Client: The target is a putative PIN family toxin from a Rhodocyclus toxin-antitoxin system, possibly just one domain of it. Its sequence is: MPEPQSSANTSRSGDCHAAATAAGGTPRRLVLDTNIVIDLLHFADPATVWLNEPIADGSVRCFATQECIDELASVLPRPQFRLDAAAVERILARYLELVTLVDDSALDAGVIDAIPRCRDRDDQKFLVLAAFAEADLLITRDRELLRLALPGRRAPPCAIKTAAAARDWLATSATQELVGAVDQATQA

The starting design is a 64-residue minibinder: MPSDEEDEEEIDRVVERIGERIAKKHRNISPKSRERLAKSLRRVFPAALFSYREEKREQERRRQ

This is the structural model for those sequences.
């Protein structure tokens, strides 16, 4: 009755080990819009703070450009946030600690042209960044960005979700990312 | 009340501190990209700082 090794694999040469080691635990690649950054870093919004742990343990990487930093810097001093200059600087510093800065200015024009246009033109930069960084997910609460993920539209460069939906997506996508890494290796 | 000179000095200090953080944490960003970011911060931060200080001055006047 060889049932005691339910954790034992049916084939050691072809088991999940190859799939797990092929991926090596590749971090999921995220883009956060400006409002999500403020929710996380200024308000400590319960819908967003779950991001702190996967960022700290390296299972998530967040990407930003110069334009993302410019927008955050221009928005934080608005009166509704009640921040002095030192607090604005502290939030900018925390943002720089959590992101990988990239320069997406060299992104191929053909790739840029394939990106769906957001009705909120100020948000187009997040879609361009997502394409450049090969992001898995853009987190936003902007309805115009979220609309781009609806069926029947030109495909956006990545999944687009609210912070709450992103938490569920990340919990599920650990298995899907492992499967995707195996598929990527077989297609290369 | 903050003067234009005080604002400029504060902006310079912020830009310098942000540049140091980039140099420590974002080694992969080229010096050219870091300089572009510094120029961008110098362009956007003064307007933001001015708006904040105008509201603070207004609050102080109302307290008097």
């Amino acid at each position: 009755m060889p049932e005691p090794q339910s954790s034992a694999n049916t084939s050691r040469s072809g088991d999940c080990h190859a799939a797990a080691t092929a991926a090596g635990g590749t971090p999921r690649r995220l883009v956060l819009d400006t409002n999500i950054v403020i929710d996380l870093l200024h308000f400590a919004d319960p819908a967003t703070v779950w991001l702190n742990e996967p960022i700290a343990d390296g299972s998530v990487r967040c990407f930003a450009t110069q334009e993302c930093i410019d927008e955050l810097a221009s928005v934080l001093p608005r009166p509704q946030f009640r921040l002095d200059a030192a607090a604005v600087e502290r939030i900018l510093a925390r943002y720089l600690e959590l992101v990988t800065l990239v320069d997406d200015s060299a992104l191929d024009a053909g790739v840029i042209d394939a990106i769906p246009r957001c009705r909120d033109r100020d948000d187009q930069k997040f879609l361009v960044l997502a394409a450049f960084a090969e992001a898995d997910l853009l987190i936003t609460r902007d309805r115009e960005l979220l609309r781009l993920a609806l069926p029947g539209r030109r495909a956006p460069p990545c999944a687009i979700k609210t912070a709450a939906a992103a938490r569920d997506w990340l919990a599920t996508s650990a298995t899907q990312e492992l499967v995707g890494a195996v598929d990527q290796a077989t297609q290369a | 009340m903050p003067s234009d000179e005080e604002d400029e000095e504060e902006i310079d200090r912020v830009v310098e501190r942000i540049g140091e953080r980039i140099a420590k944490k974002h080694r992969n960003i080229s010096p050219k990209s870091r300089e572009r970011l510094a120029k961008s911060l110098r362009r956007v931060f003064p307007a933001a700082l001015f708006s904040y200080r105008e509201e603070k001055r207004e609050q102080e006047r109302r307290r008097q």

What is the site like?

Consultant: It is largely helical, with hydrophobic target residues such as V88, L92 and L96 among the acidic D70, E89 and E97. The binder covers it with two helices and their connecting loop. Every structure and outcome here comes from computer prediction, with no laboratory measurement. The best design so far serves as the template for the next.

Client: What does I22→V + R36→H do to the binder?

Consultant: It ranks worse. Originally, I22 rests against target L96 and R36 makes a backbone hydrogen bond to target Q66. The variant has no reliable pose, and neither change can be singled out.

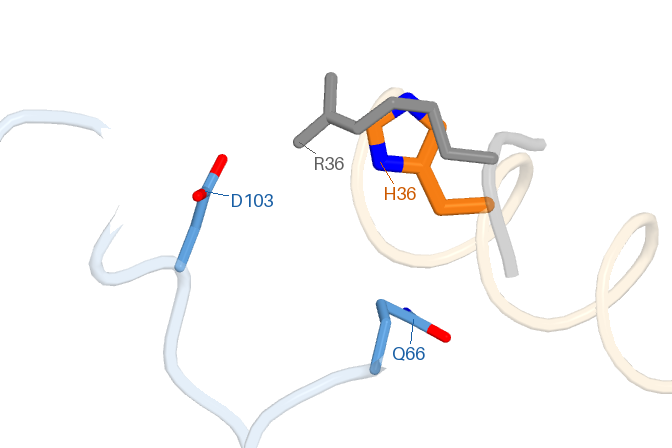
R36→H near target Q66 and D103, with the old side chain gray, the new one orange and target residues blue. In every panel, a dashed line is a polar contact in that particular model; a bond that most other predictions lack is treated as absent in the text.

Client: And K25→N + S33→Q?

Consultant: Predicted affinity decreases. In the template, K25 lies against target E97, while S33 grazes target Q66 and D103. Losing a long, positive side chain beside an acid may hurt, but the new placement is too uncertain to tell.

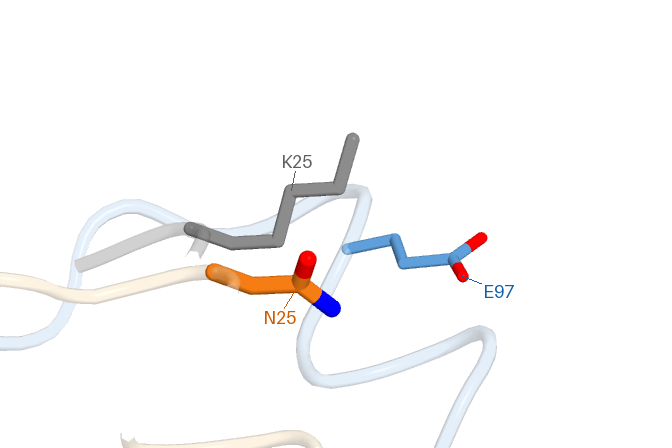
K25→N with target E97.

Client: What about I22→F alone?

Consultant: It is predicted to destabilize the complex. A rigid ring may not fit where isoleucine meets target L96, though there is no dependable pose to confirm that.

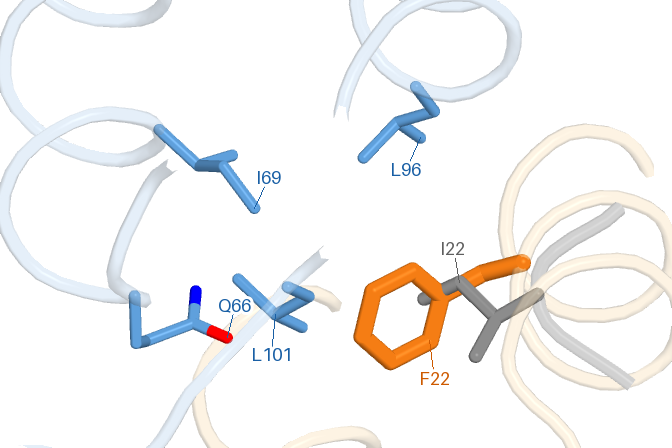
I22→F with target Q66, I69, L96 and L101.

Client: How does H26→N + V44→L fare?

Consultant: This design ranks worse. In the template's loop, H26 hydrogen-bonds to the backbone of target L96 and touches V99 and L101; in the second helix, V44 meets target A73. The variant's pose is unresolved, so either change could be responsible.

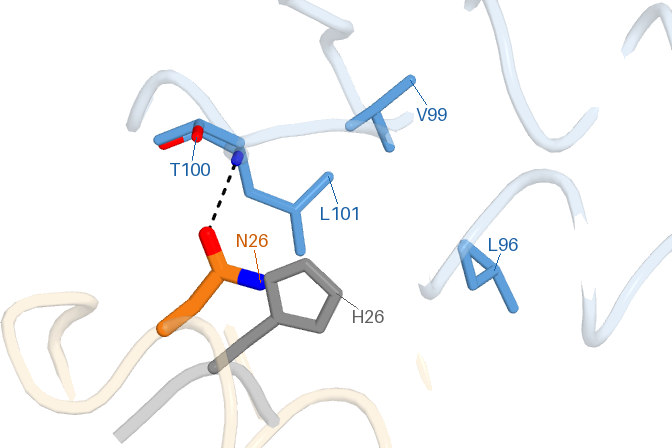
H26→N with target L96, V99, T100 and L101.

Client: What happens with S33→H?

Consultant: Predicted affinity is essentially unchanged. Histidine hydrogen-bonds to target D103, which serine only brushes, but binder L49 loses target A85. The starting design remains the template.

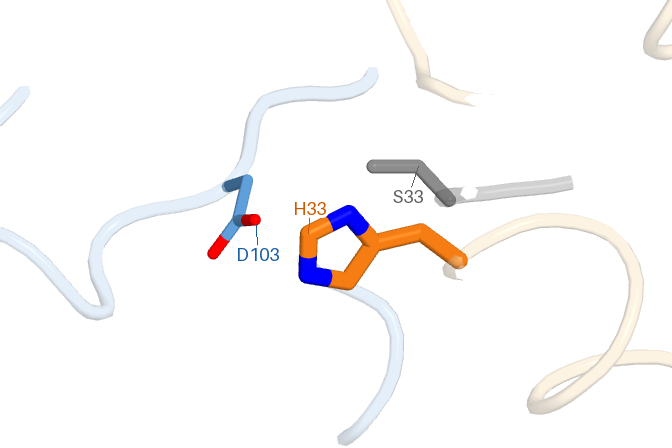
S33→H with target D103.

Client: And V14→I + A48→L?

Consultant: Predicted affinity increases, making this the template. I14 keeps valine's contact with target E89. Where alanine touches target P77, L48 also reaches A85 and V88, although binder Y52 loses target D84. Filling that hydrophobic patch plausibly helps, but the changes are not separated.

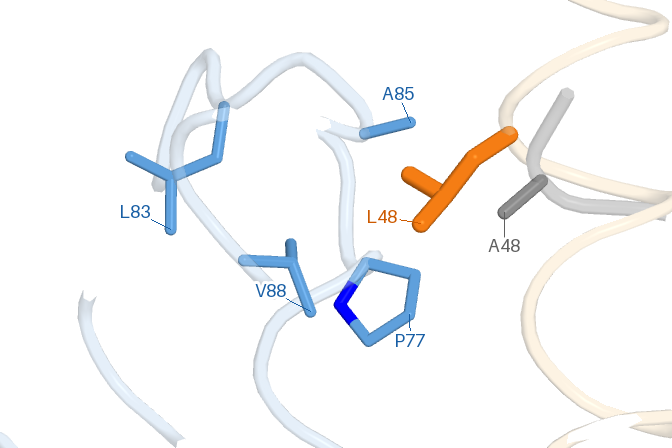
A48→L with target P77, L83, A85 and V88, the old binder laid onto the new pose.

Client: What does I18→L do?

Consultant: It is predicted to stabilize the complex and is carried forward. Isoleucine in this first-helix position contacts target E89; leucine adds L92 and A93. The two are the same size, so branching farther from the backbone probably suits this surface.

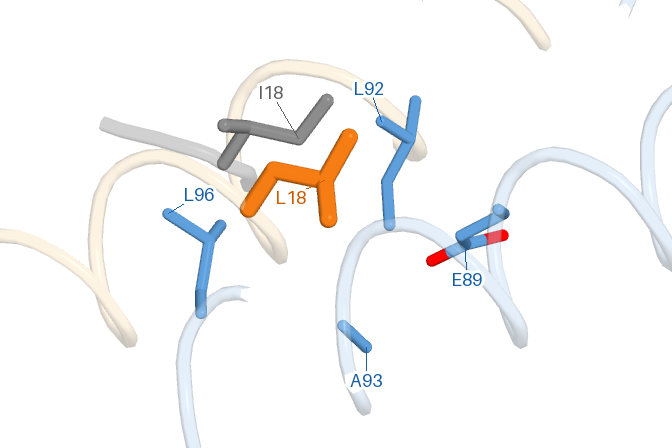
I18→L with target E89, L92, A93 and L96.

Client: How about H26→R + L49→Y?

Consultant: Predicted affinity decreases sharply. The template's H26 bonds to the backbone of target L96 and lies against V99, T100 and L101, while L49 hardly meets target A85. Both replacements are bulkier, but without a trustworthy pose, crowding is only a guess.

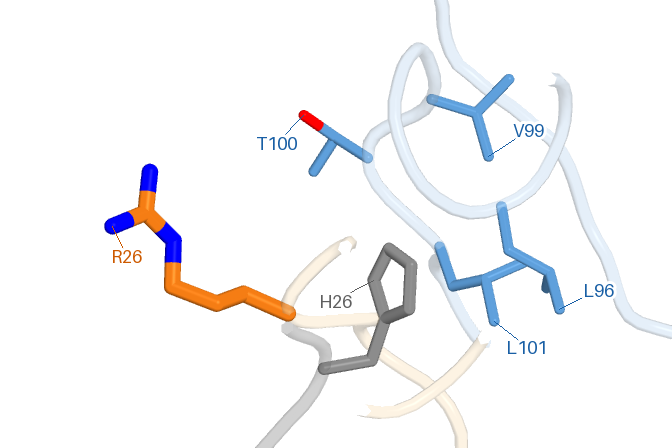
H26→R with target L96, V99, T100 and L101, the variant laid onto the earlier design's pose.

Client: And H26→N by itself?

Consultant: It ranks better and becomes the template. Asparagine trades histidine's bond to target L96 for hydrogen bonds to the backbone of V99 and L101. Its compact amide, both donor and acceptor, seems well matched to that loop. This casts suspicion on V44→L in the earlier pair, although the template has changed since.

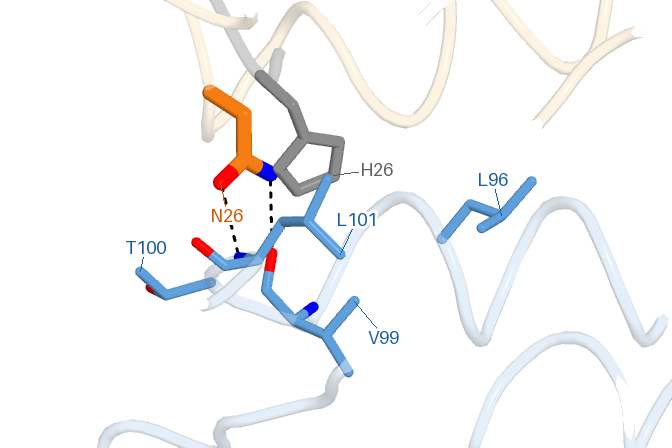
H26→N with target L96, V99, T100 and L101.

Client: What about K25→R?

Consultant: The ranking holds about level, so lysine stays. It already hydrogen-bonds to the backbone of target L98. Arginine adds the E97 backbone and a contact with V99, to no evident benefit.

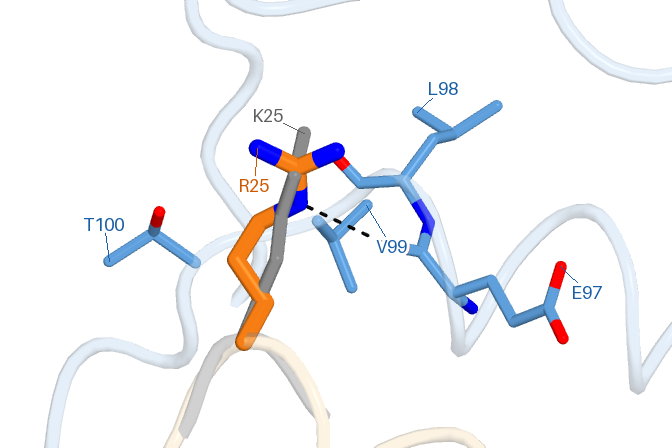
K25→R with target E97, L98, V99 and T100.

Client: How does S40→T + Y52→E fare?

Consultant: The pair is predicted to stabilize the complex, giving a new template. T40 keeps serine's hydrogen bond to target D70, nestles against that residue and also bonds to Q66. Unlike tyrosine, which has no steady contact, E52 bonds to the backbone of target A85, though it brings negative charge close to D84. Either change could supply the gain.

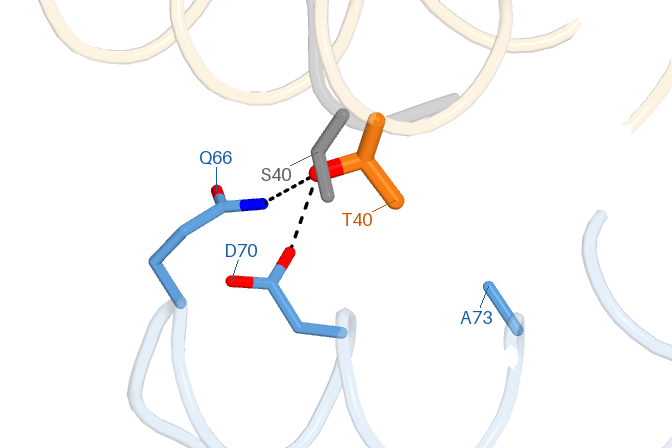
S40→T with target Q66, D70 and A73.

Client: And R21→H + K25→R?

Consultant: Predicted affinity barely moves, and the template stands. H21 still touches target A93 and replaces arginine's salt bridge to E97 with a hydrogen bond, while R25 bonds to the E97 backbone. That salt bridge appears dispensable in this combination.

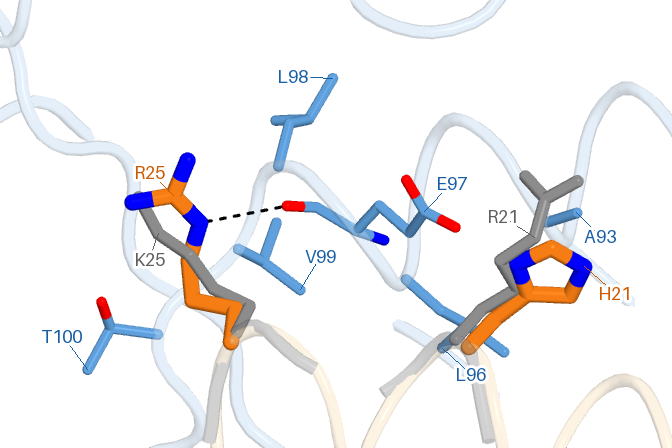
R21→H + K25→R with target A93, L96, E97, L98, V99 and T100.

Client: What about K25→R alone on this template?

Consultant: It ranks about the same and is not kept. Lysine lies along target E97, L98 and V99; arginine bonds to the backbone of E97 and L98. Either long, basic residue seems adequate.

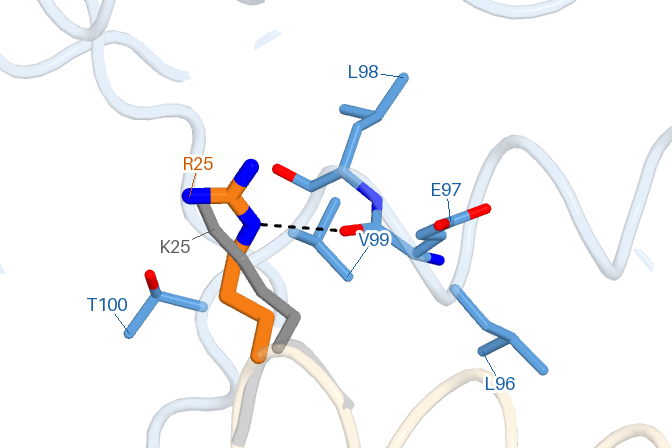
K25→R with target L96, E97, L98, V99 and T100.

Client: And K25→I?

Consultant: That ranks far worse. Isoleucine retains target E97 but loses L98 and V99, and neighboring binder N26 loses its T100 contact and its bond to the L101 backbone. A shorter, branched, uncharged residue probably leaves this stretch poorly anchored.

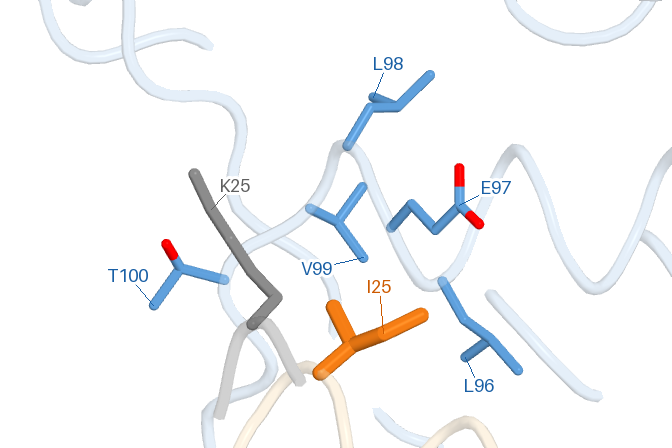
K25→I with target L96, E97, L98, V99 and T100.

Client: What does K25→R + Q59→R do?

Consultant: Predicted affinity stays about where it is, so the template does too. R25 again bonds to the backbone of target E97 and L98. Binder position 59 has no steady target contact with either side chain.

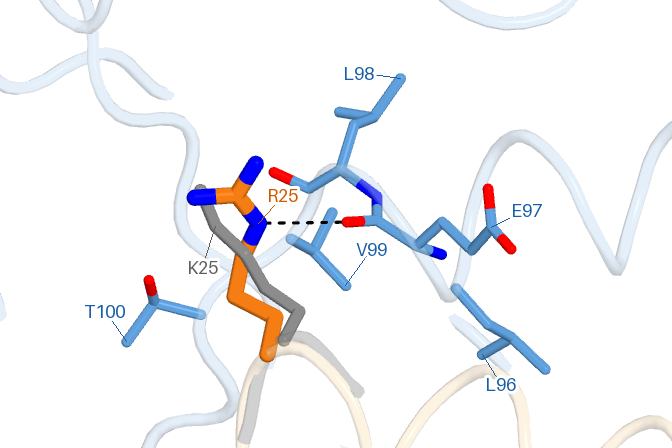
K25→R with target L96, E97, L98, V99 and T100.

Client: How about V44→D?

Consultant: It is predicted to destabilize the complex greatly. Valine sits against target A73; aspartate loses that contact and meets P77 instead, while binder K25 slips from target E97. Placing a charge against nonpolar surface is probably costly.

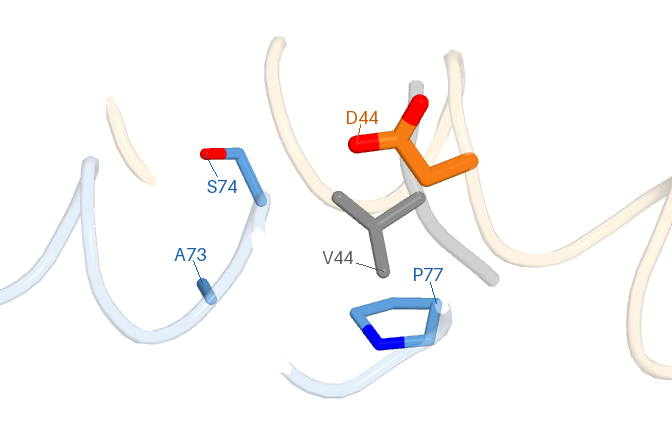
V44→D with target A73, S74 and P77, the old binder laid onto the new pose.

Client: Which design comes out best overall?

Consultant: The one carrying V14→I + I18→L + H26→N + S40→T + A48→L + Y52→E. It ranks far better than the start, and its predicted interface is confident. Its sequence is: MPSDEEDEEEIDRIVERLGERIAKKNRNISPKSRERLAKTLRRVFPALLFSEREEKREQERRRQ

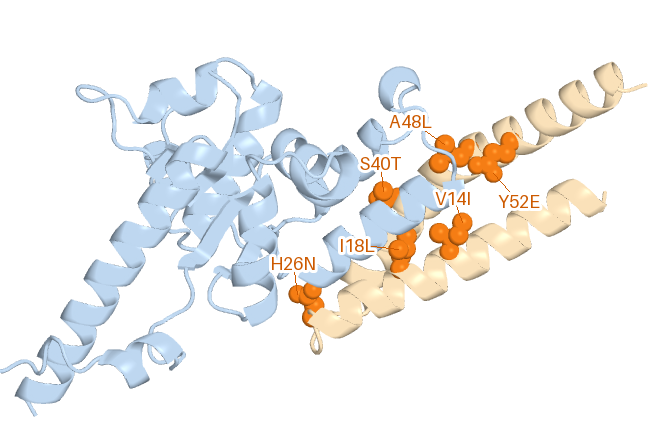
The final complex, with the target pale blue, the binder pale orange and side chains that differ from the start as orange spheres.

Client: So what does this target want from a binder?

Consultant: The predictions favor well-fitted hydrophobic side chains: binder L18 and I22 around target L96, V44 against A73, and F45 and L48 around A85 and V88. Along the target stretch from E97 to L101, they favor lysine or arginine at binder position 25 and asparagine at 26 for backbone hydrogen bonds. Binder R17, R21, K24 and R36 form modelled salt bridges with the target's acids, and T40 bonds to target Q66 and D70. Support for I14, T40, L48 and E52 comes only from paired changes.

Avoid phenylalanine at binder position 22, isoleucine at 25 and aspartate at 44. Extra hydrogen bonds, like those from H33 or R25, do not by themselves increase predicted affinity.